Q: The target is a bacterial SCP2 domain-containing protein, and the binder is a nanobody.

Target sequence: MATFNDLKSGLETAFVPEGAEGVEATIQINIEDLTNFYVDINDGNLTVEEGEHADPGLTLTFDSQETMEKVFSGDQQAAMGAFMQGKVKFSGDMGLGQKLGSVFKAPE

Starting nanobody: QLQLVESGGGLVQAGGSLRLSCTASGSAALMGWFRQGPGKEREFVAVIVVSDGSAYYVDSVKGRFTISRDNAKNTLYLQMNSLKSEDTAVYYCAAIVMDPDNTRYWGKGTRVTVSS

How does the starting design sit on the target?

A: It covers a largely hydrophobic patch of helix and strand. Binder Ala29, Leu30, Ile96 and Met98 gather around target Phe90, whose backbone forms a hydrogen bond with binder Asn102. Binder Phe34, Ala94, Ile96 and Arg104 meet target Met84, and binder Val47 rests on target Met80. Binder Ser54 and Tyr56 hydrogen-bond to target Gln98. Numbering is sequential, not by an antibody scheme.

All the complexes here are computed models, and the outcomes are predictions drawn from them, not measurements.

Q: What does p.Asp52Asn do in the binder?

A: It is predicted to be tolerated, with no gain, so the starting design stays. Asp52 grazes target Gly95 and Gln98, while the neutral asparagine grazes only Gln98. Binder Ser54 loses its hydrogen bond to that glutamine at no evident cost.

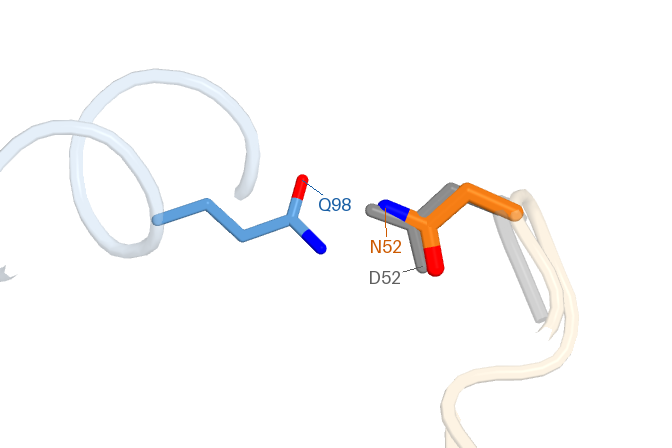
Binder p.Asp52Asn beside target Gln98, with the old side chain gray, the new one orange and target residues blue. Only one of the repeated predictions is pictured each time, with dashes for its possible hydrogen bonds; the text goes by what most predictions agree on, which may be fewer bonds.

Q: And p.Asn102Asp?

A: This too is predicted to be tolerated, and is not kept. The similarly shaped aspartate still lies against target Lys89 and Phe90 and bonds to the Phe90 backbone. Elsewhere, binder Ala29 leaves target Phe90, and binder Ser54 and Tyr56 lose their bonds to target Gln98.

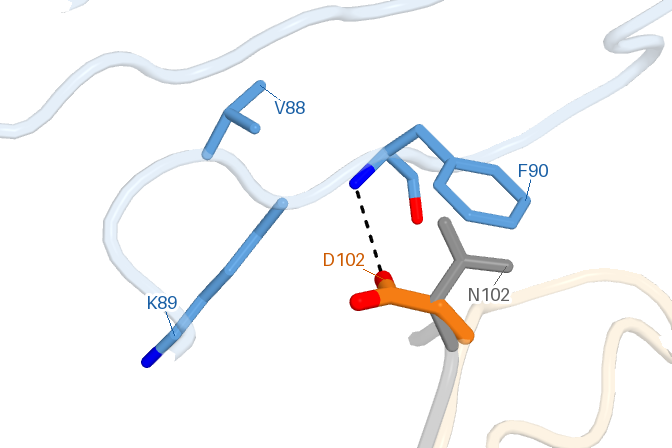
Binder p.Asn102Asp with target Val88, Lys89 and Phe90.

Q: What about p.Asn102Val?

A: The prediction is that it is damaging. The variant cannot be placed reliably, so its contacts are unknown. Valine is branched and lacks the polar tip shared by asparagine and aspartate, which may be what suits the target strand at Phe90.

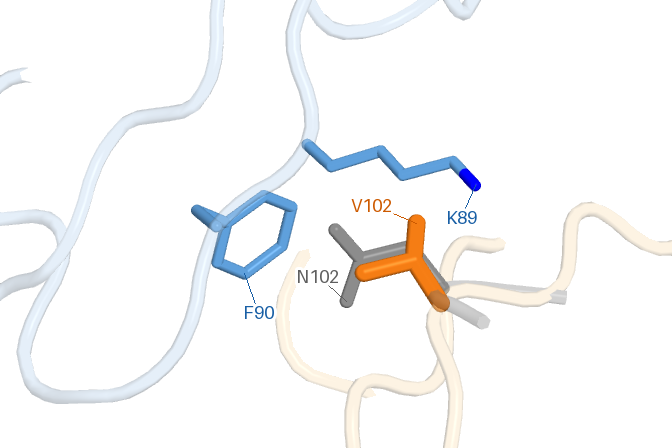
Binder p.Asn102Val laid onto the earlier pose, beside target Lys89 and Phe90.

Q: How does p.Gly32Arg fare?

A: It is predicted to be damaging. Binder Gly32 has no consistent target contact, and the arginine variant has no dependable pose. A long, charged side chain may not fit where there was none, but the contacts do not establish that.

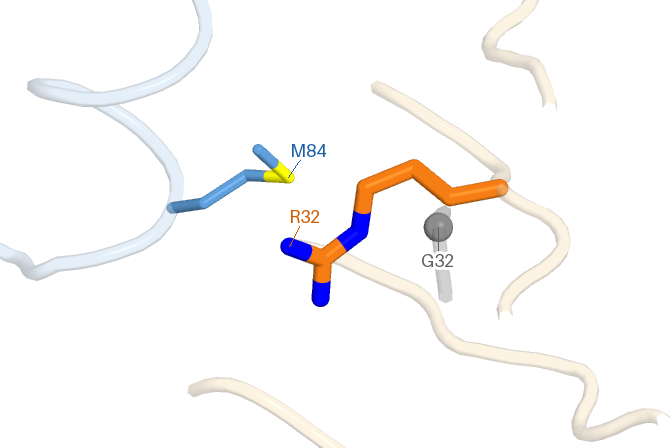
Binder p.Gly32Arg with target Met84.

Q: What happens with p.Met98Asp?

A: This mutation is predicted to be advantageous and gives the best design so far. Methionine lies against target Phe90 and Ser91, whereas aspartate keeps only Phe90. A short polar group may suit this end of the strand better, though the contacts alone do not explain the gain.

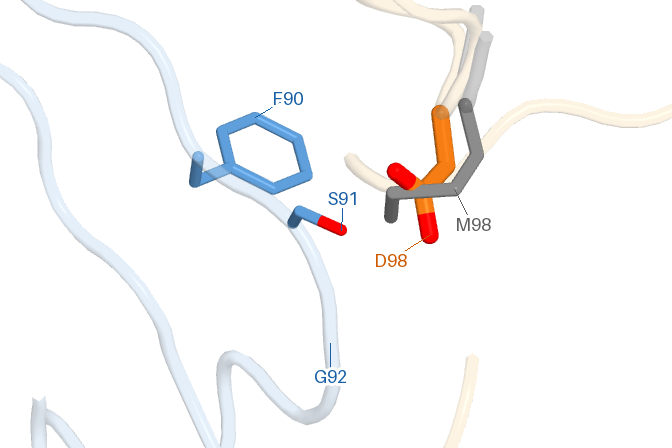
Binder p.Met98Asp with target Phe90, Ser91 and Gly92.

Q: With Asp98 in the binder, what does p.Val97Ser do?

A: It is predicted to be tolerated, and is not carried forward. Either side chain only brushes target Phe90, suggesting little direct role. Binder Phe34, Phe44 and Asp98 lose contact with target Met80, Gln76 and Phe90, respectively, without a clear penalty.

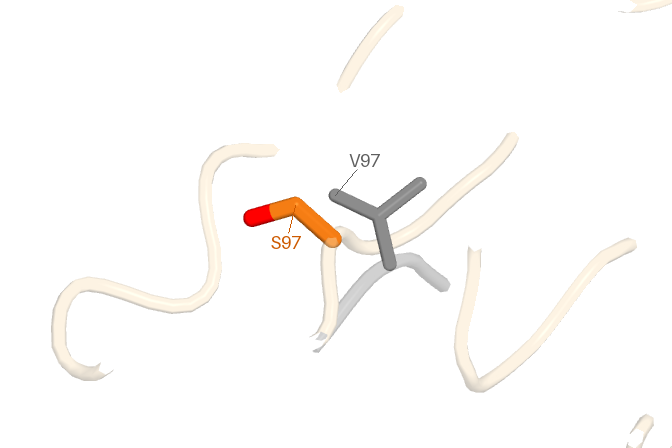
Binder p.Val97Ser, with no target residue near enough to draw.

Q: What about p.Val49Lys/p.Ala95Met?

A: Together they are predicted to be damaging. Binder Val49 rests on target Met94, but lysine meets target Met80 instead, and the pose shifts. Binder position 95 only skims target Met84 before and after. Binder Leu30 gains target Met80, while binder Ala29 loses target Phe90. Replacing a nonpolar contact with a charged group may be the trouble, but neither mutation is isolated.

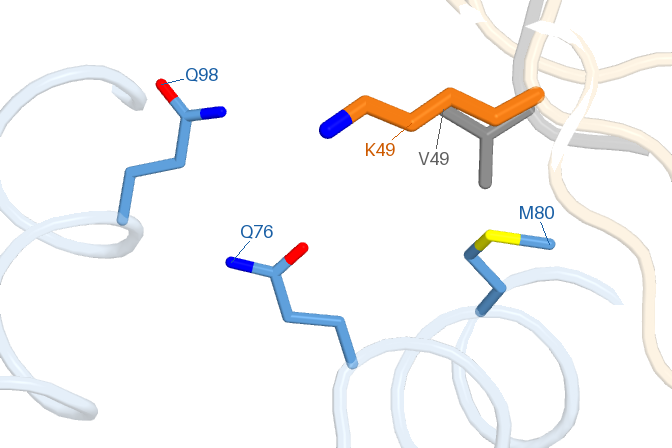
Binder p.Val49Lys with target Gln76, Met80 and Gln98, the old binder laid onto the new pose.

Q: And p.Ser54Gly/p.Tyr56Arg?

A: The pair is predicted to be advantageous, and both join Asp98 in the best design so far. The old residues both hydrogen-bond to target Gln98. Now glycine hardly reaches it, and arginine lies against target Gln76. Binder Arg104 gains a bond to the backbone of target Met84, while binder Phe34 loses target Met80. The more flexible pair may let the binder settle differently, though the credit cannot be divided.

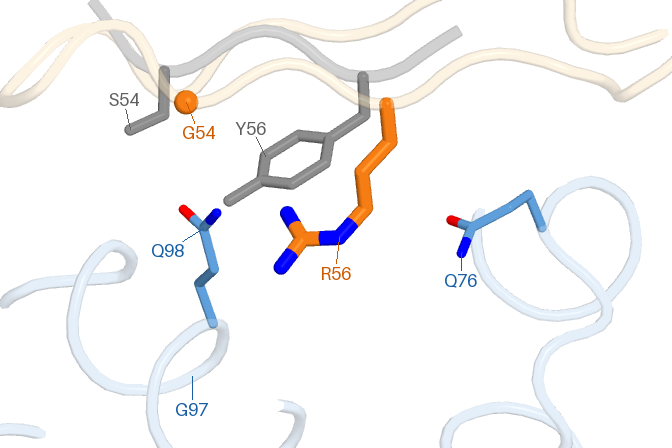
Binder p.Ser54Gly/p.Tyr56Arg with target Gln76, Gly97 and Gln98.

Q: How does p.Ala29Phe/p.Arg56Tyr compare with that?

A: It is predicted to be severely damaging. Phenylalanine keeps alanine's contact with target Phe90, and tyrosine extends from target Gln76 to Gln77 and Met80. However, the pose shifts, and binder Leu30 trades target Phe90 and Met94 for Phe83 and Met84. The rings may be gaining their contacts at the expense of the overall fit.

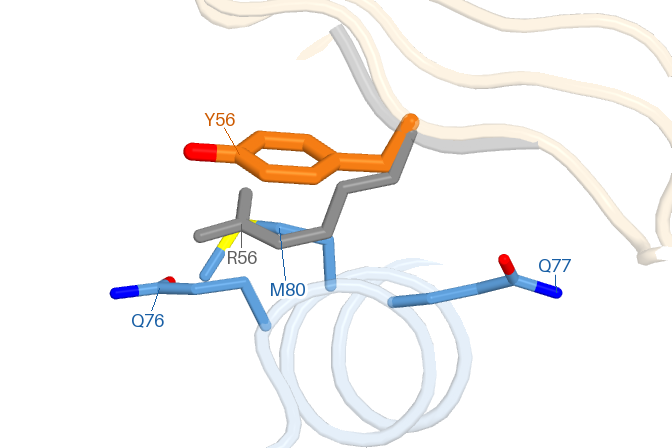
Binder p.Arg56Tyr with target Gln76, Gln77 and Met80, the old binder laid onto the new pose.

Q: What does p.Arg104Lys do?

A: Lysine is predicted to be advantageous and is carried forward. It keeps the positive charge and the contact with target Met84, but gives up arginine's hydrogen bond to that residue's backbone. Binder Arg56 meanwhile gains a bond to target Gln98. The slimmer side chain may allow better seating across the interface.

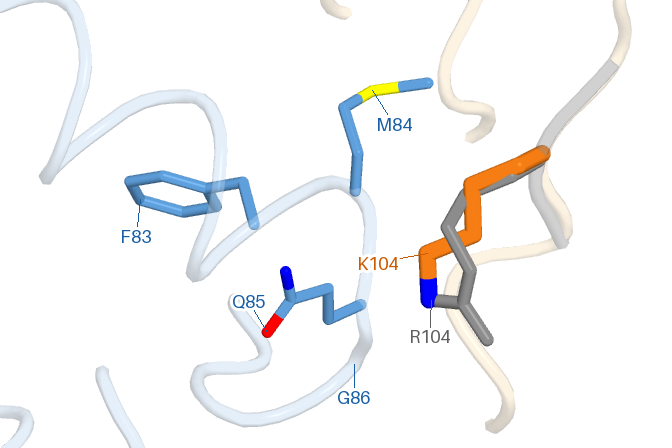
Binder p.Arg104Lys with target Phe83, Met84, Gln85 and Gly86.

Q: And p.Ala29Phe/p.Arg56Tyr on this Lys104 binder?

A: Again the pair is predicted to be severely damaging. It replaces alanine against target Phe90, along with the arginine that touches target Gln76 and bonds to Gln98. No reliable pose emerges, so the new contacts are unknown, and either mutation could be responsible.

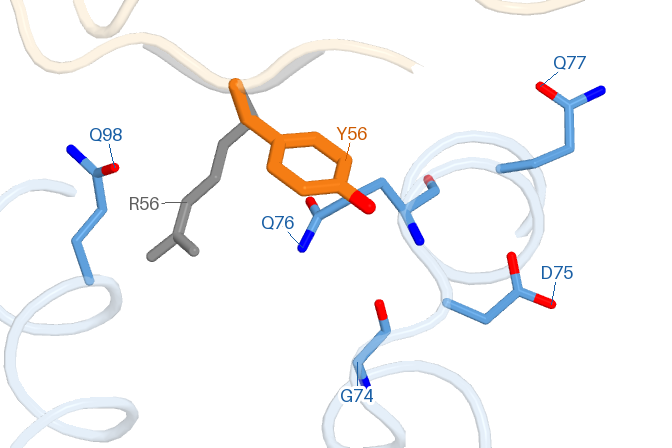
Binder p.Arg56Tyr laid onto the earlier pose, near target Gln76, Gln77 and Gln98.

Q: What about p.Asp98Thr/p.Asn102Arg?

A: This variant is predicted to be highly damaging. In the best design so far, binder Asp98 and Asn102 hydrogen-bond to the backbone of target Gly92 and Phe90, respectively. The variant has no trustworthy placement. Backbone bonds demand close geometry, which a branched threonine or a much longer arginine might upset.

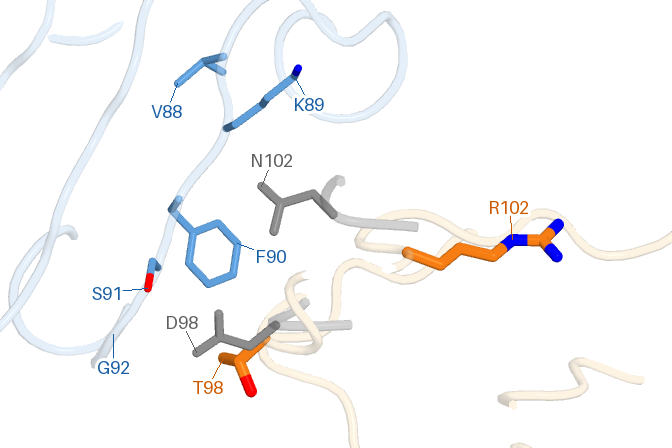
Binder p.Asp98Thr/p.Asn102Arg with target Val88 through Gly92.

Q: How does p.Leu30Trp fare?

A: Tryptophan is predicted to be damaging. Leucine nestles against target Phe90 and Met94, whereas the larger ring lies on target Met80 and Met84. Both side chains are hydrophobic, so size and shape probably matter here.

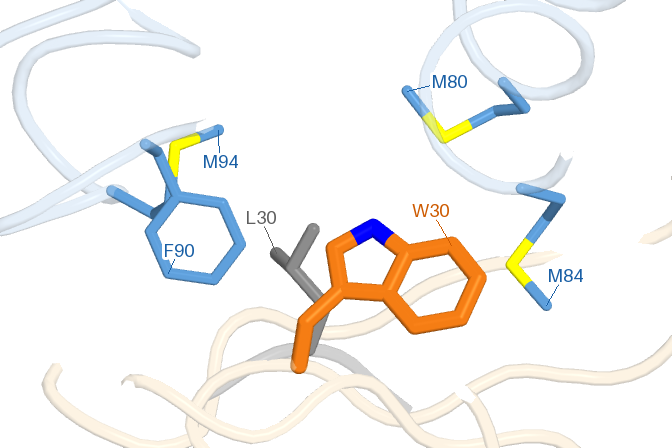
Binder p.Leu30Trp with target Met80, Met84, Phe90 and Met94.

Q: What happens with p.Asp52Leu/p.Lys104Met?

A: The combination is predicted to be severely damaging. Binder Asp52 now hydrogen-bonds to target Gln98, and leucine trades that for contact with target Gly95 and Lys99. Methionine, like lysine, touches target Met84. Binder Leu30, Arg56 and Ile96 lose their links to target Phe90, Gln98 and Met84, respectively. Swapping both charges for nonpolar groups seems to unsettle the wider interface, with each mutation's share unknown.

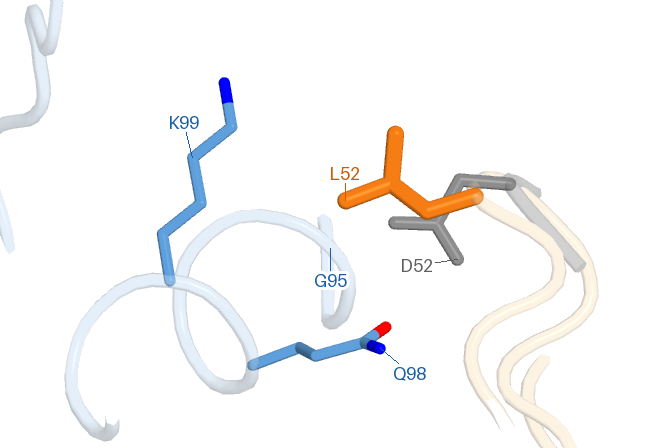
Binder p.Asp52Leu with target Gly95, Gln98 and Lys99.

Q: And p.Val49Asp/p.Asp98Glu?

A: These are predicted to be highly damaging together. Valine sits against target Met94 and Gln98, while aspartate there only grazes Met94 and Gly95. Binder Glu98 keeps the contact with target Phe90 and the bond to Gly92, and adds Ser91. Binder Leu30 loses target Met94, and binder Ser51 loses its bond to target Asp93. The lost packing points toward the charge at binder position 49, but glutamate cannot be cleared.

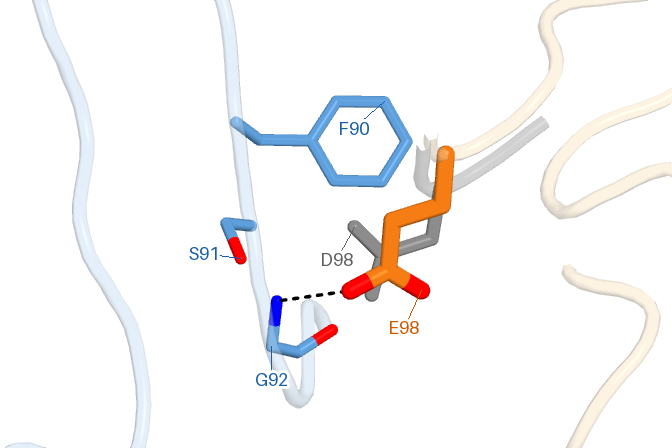
Binder p.Asp98Glu with target Phe90, Ser91 and Gly92.

Q: What does p.Ser51Thr do?

A: It is predicted to be tolerated, leaving the best design so far unchanged. Both residues carry a hydroxyl and hydrogen-bond to target Asp93, and the extra methyl group appears to matter little.

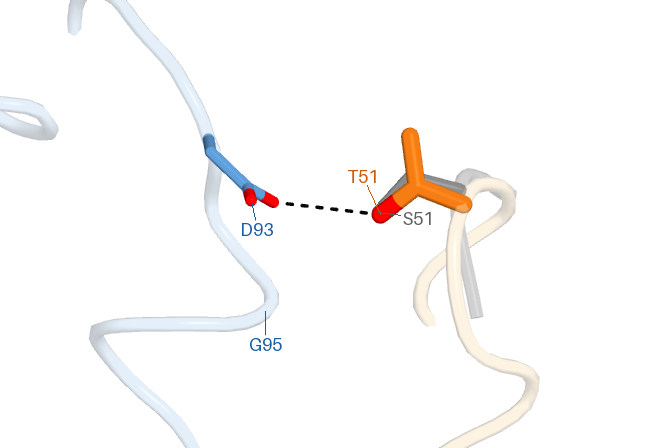
Binder p.Ser51Thr with target Asp93 and Gly95.

Q: What about p.Asp98Phe?

A: Phenylalanine is predicted to be severely damaging. It still touches target Phe90 but loses the backbone bond to Gly92. Binder Asp101 gains a salt bridge with target Lys89, yet binder Val49 and Arg56 lose their links to target Gln98, as does binder Ser51 to target Asp93. Since aspartate also outperforms methionine, a small polar side chain seems to suit this position better than hydrophobic bulk.

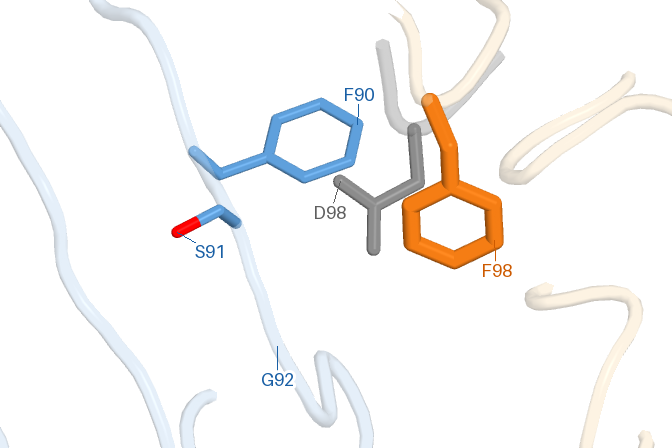
Binder p.Asp98Phe with target Phe90, Ser91 and Gly92.

Q: How does p.Val49Pro fare?

A: Proline is predicted to be tolerated, and is not adopted. Compact and nonpolar like valine, it keeps target Met94 and Gln98 and adds Gly95. Binder Ser51 gains a bond to the target Gly95 backbone, and binder Arg56 settles against target Gln98, but these additions bring no clear benefit.

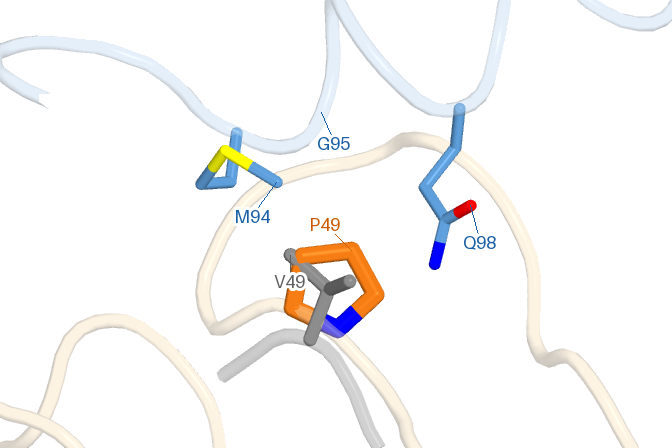
Binder p.Val49Pro with target Met94, Gly95 and Gln98.

Q: Which design is best overall?

A: The one carrying p.Ser54Gly/p.Tyr56Arg/p.Met98Asp/p.Arg104Lys. It is predicted to be far better than the start, with moderate confidence in its modelled interface.

Its sequence is: QLQLVESGGGLVQAGGSLRLSCTASGSAALMGWFRQGPGKEREFVAVIVVSDGGARYVDSVKGRFTISRDNAKNTLYLQMNSLKSEDTAVYYCAAIVDDPDNTKYWGKGTRVTVSS

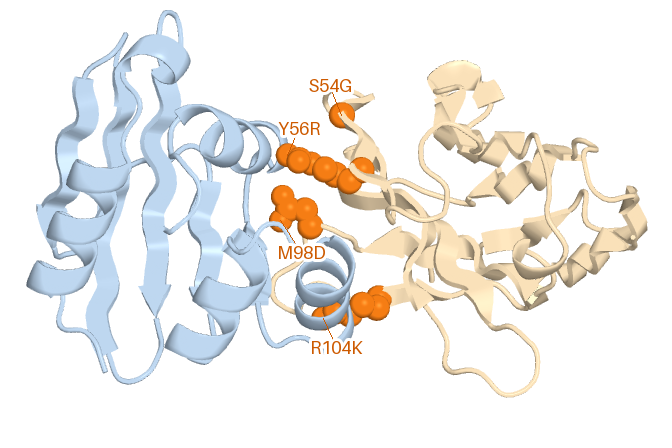
The whole final complex, with the target pale blue, the binder pale orange and side chains that differ from the start as orange spheres.

Q: What does this target want from a binder?

A: The predictions favor well-fitted hydrophobic cover for target Met80, Met84, Phe90 and Met94. Binder Ala29, Leu30, Phe34, Phe44, Val47, Val49, Ile96 and Trp106 supply it, though most of these are never varied. Leucine is preferred to tryptophan at binder position 30, and compact valine or proline suits 49.

Around that patch, they favor short polar side chains at binder positions that bond to the target backbone: aspartate at 98, and asparagine or aspartate at 102. Serine or threonine at binder 51 serves target Asp93, while binder Asp52 and Arg56 engage target Gln98. That arginine is favored together with binder Gly54, and lysine is preferred to arginine at binder 104, beside target Met84.

They disfavor arginine at binder position 32, valine at 102 and large hydrophobic groups at 98. On the evidence of paired mutations only, they also disfavor a charge at 49, aromatic rings at both 29 and 56, threonine at 98 with arginine at 102, and nonpolar replacements at both 52 and 104.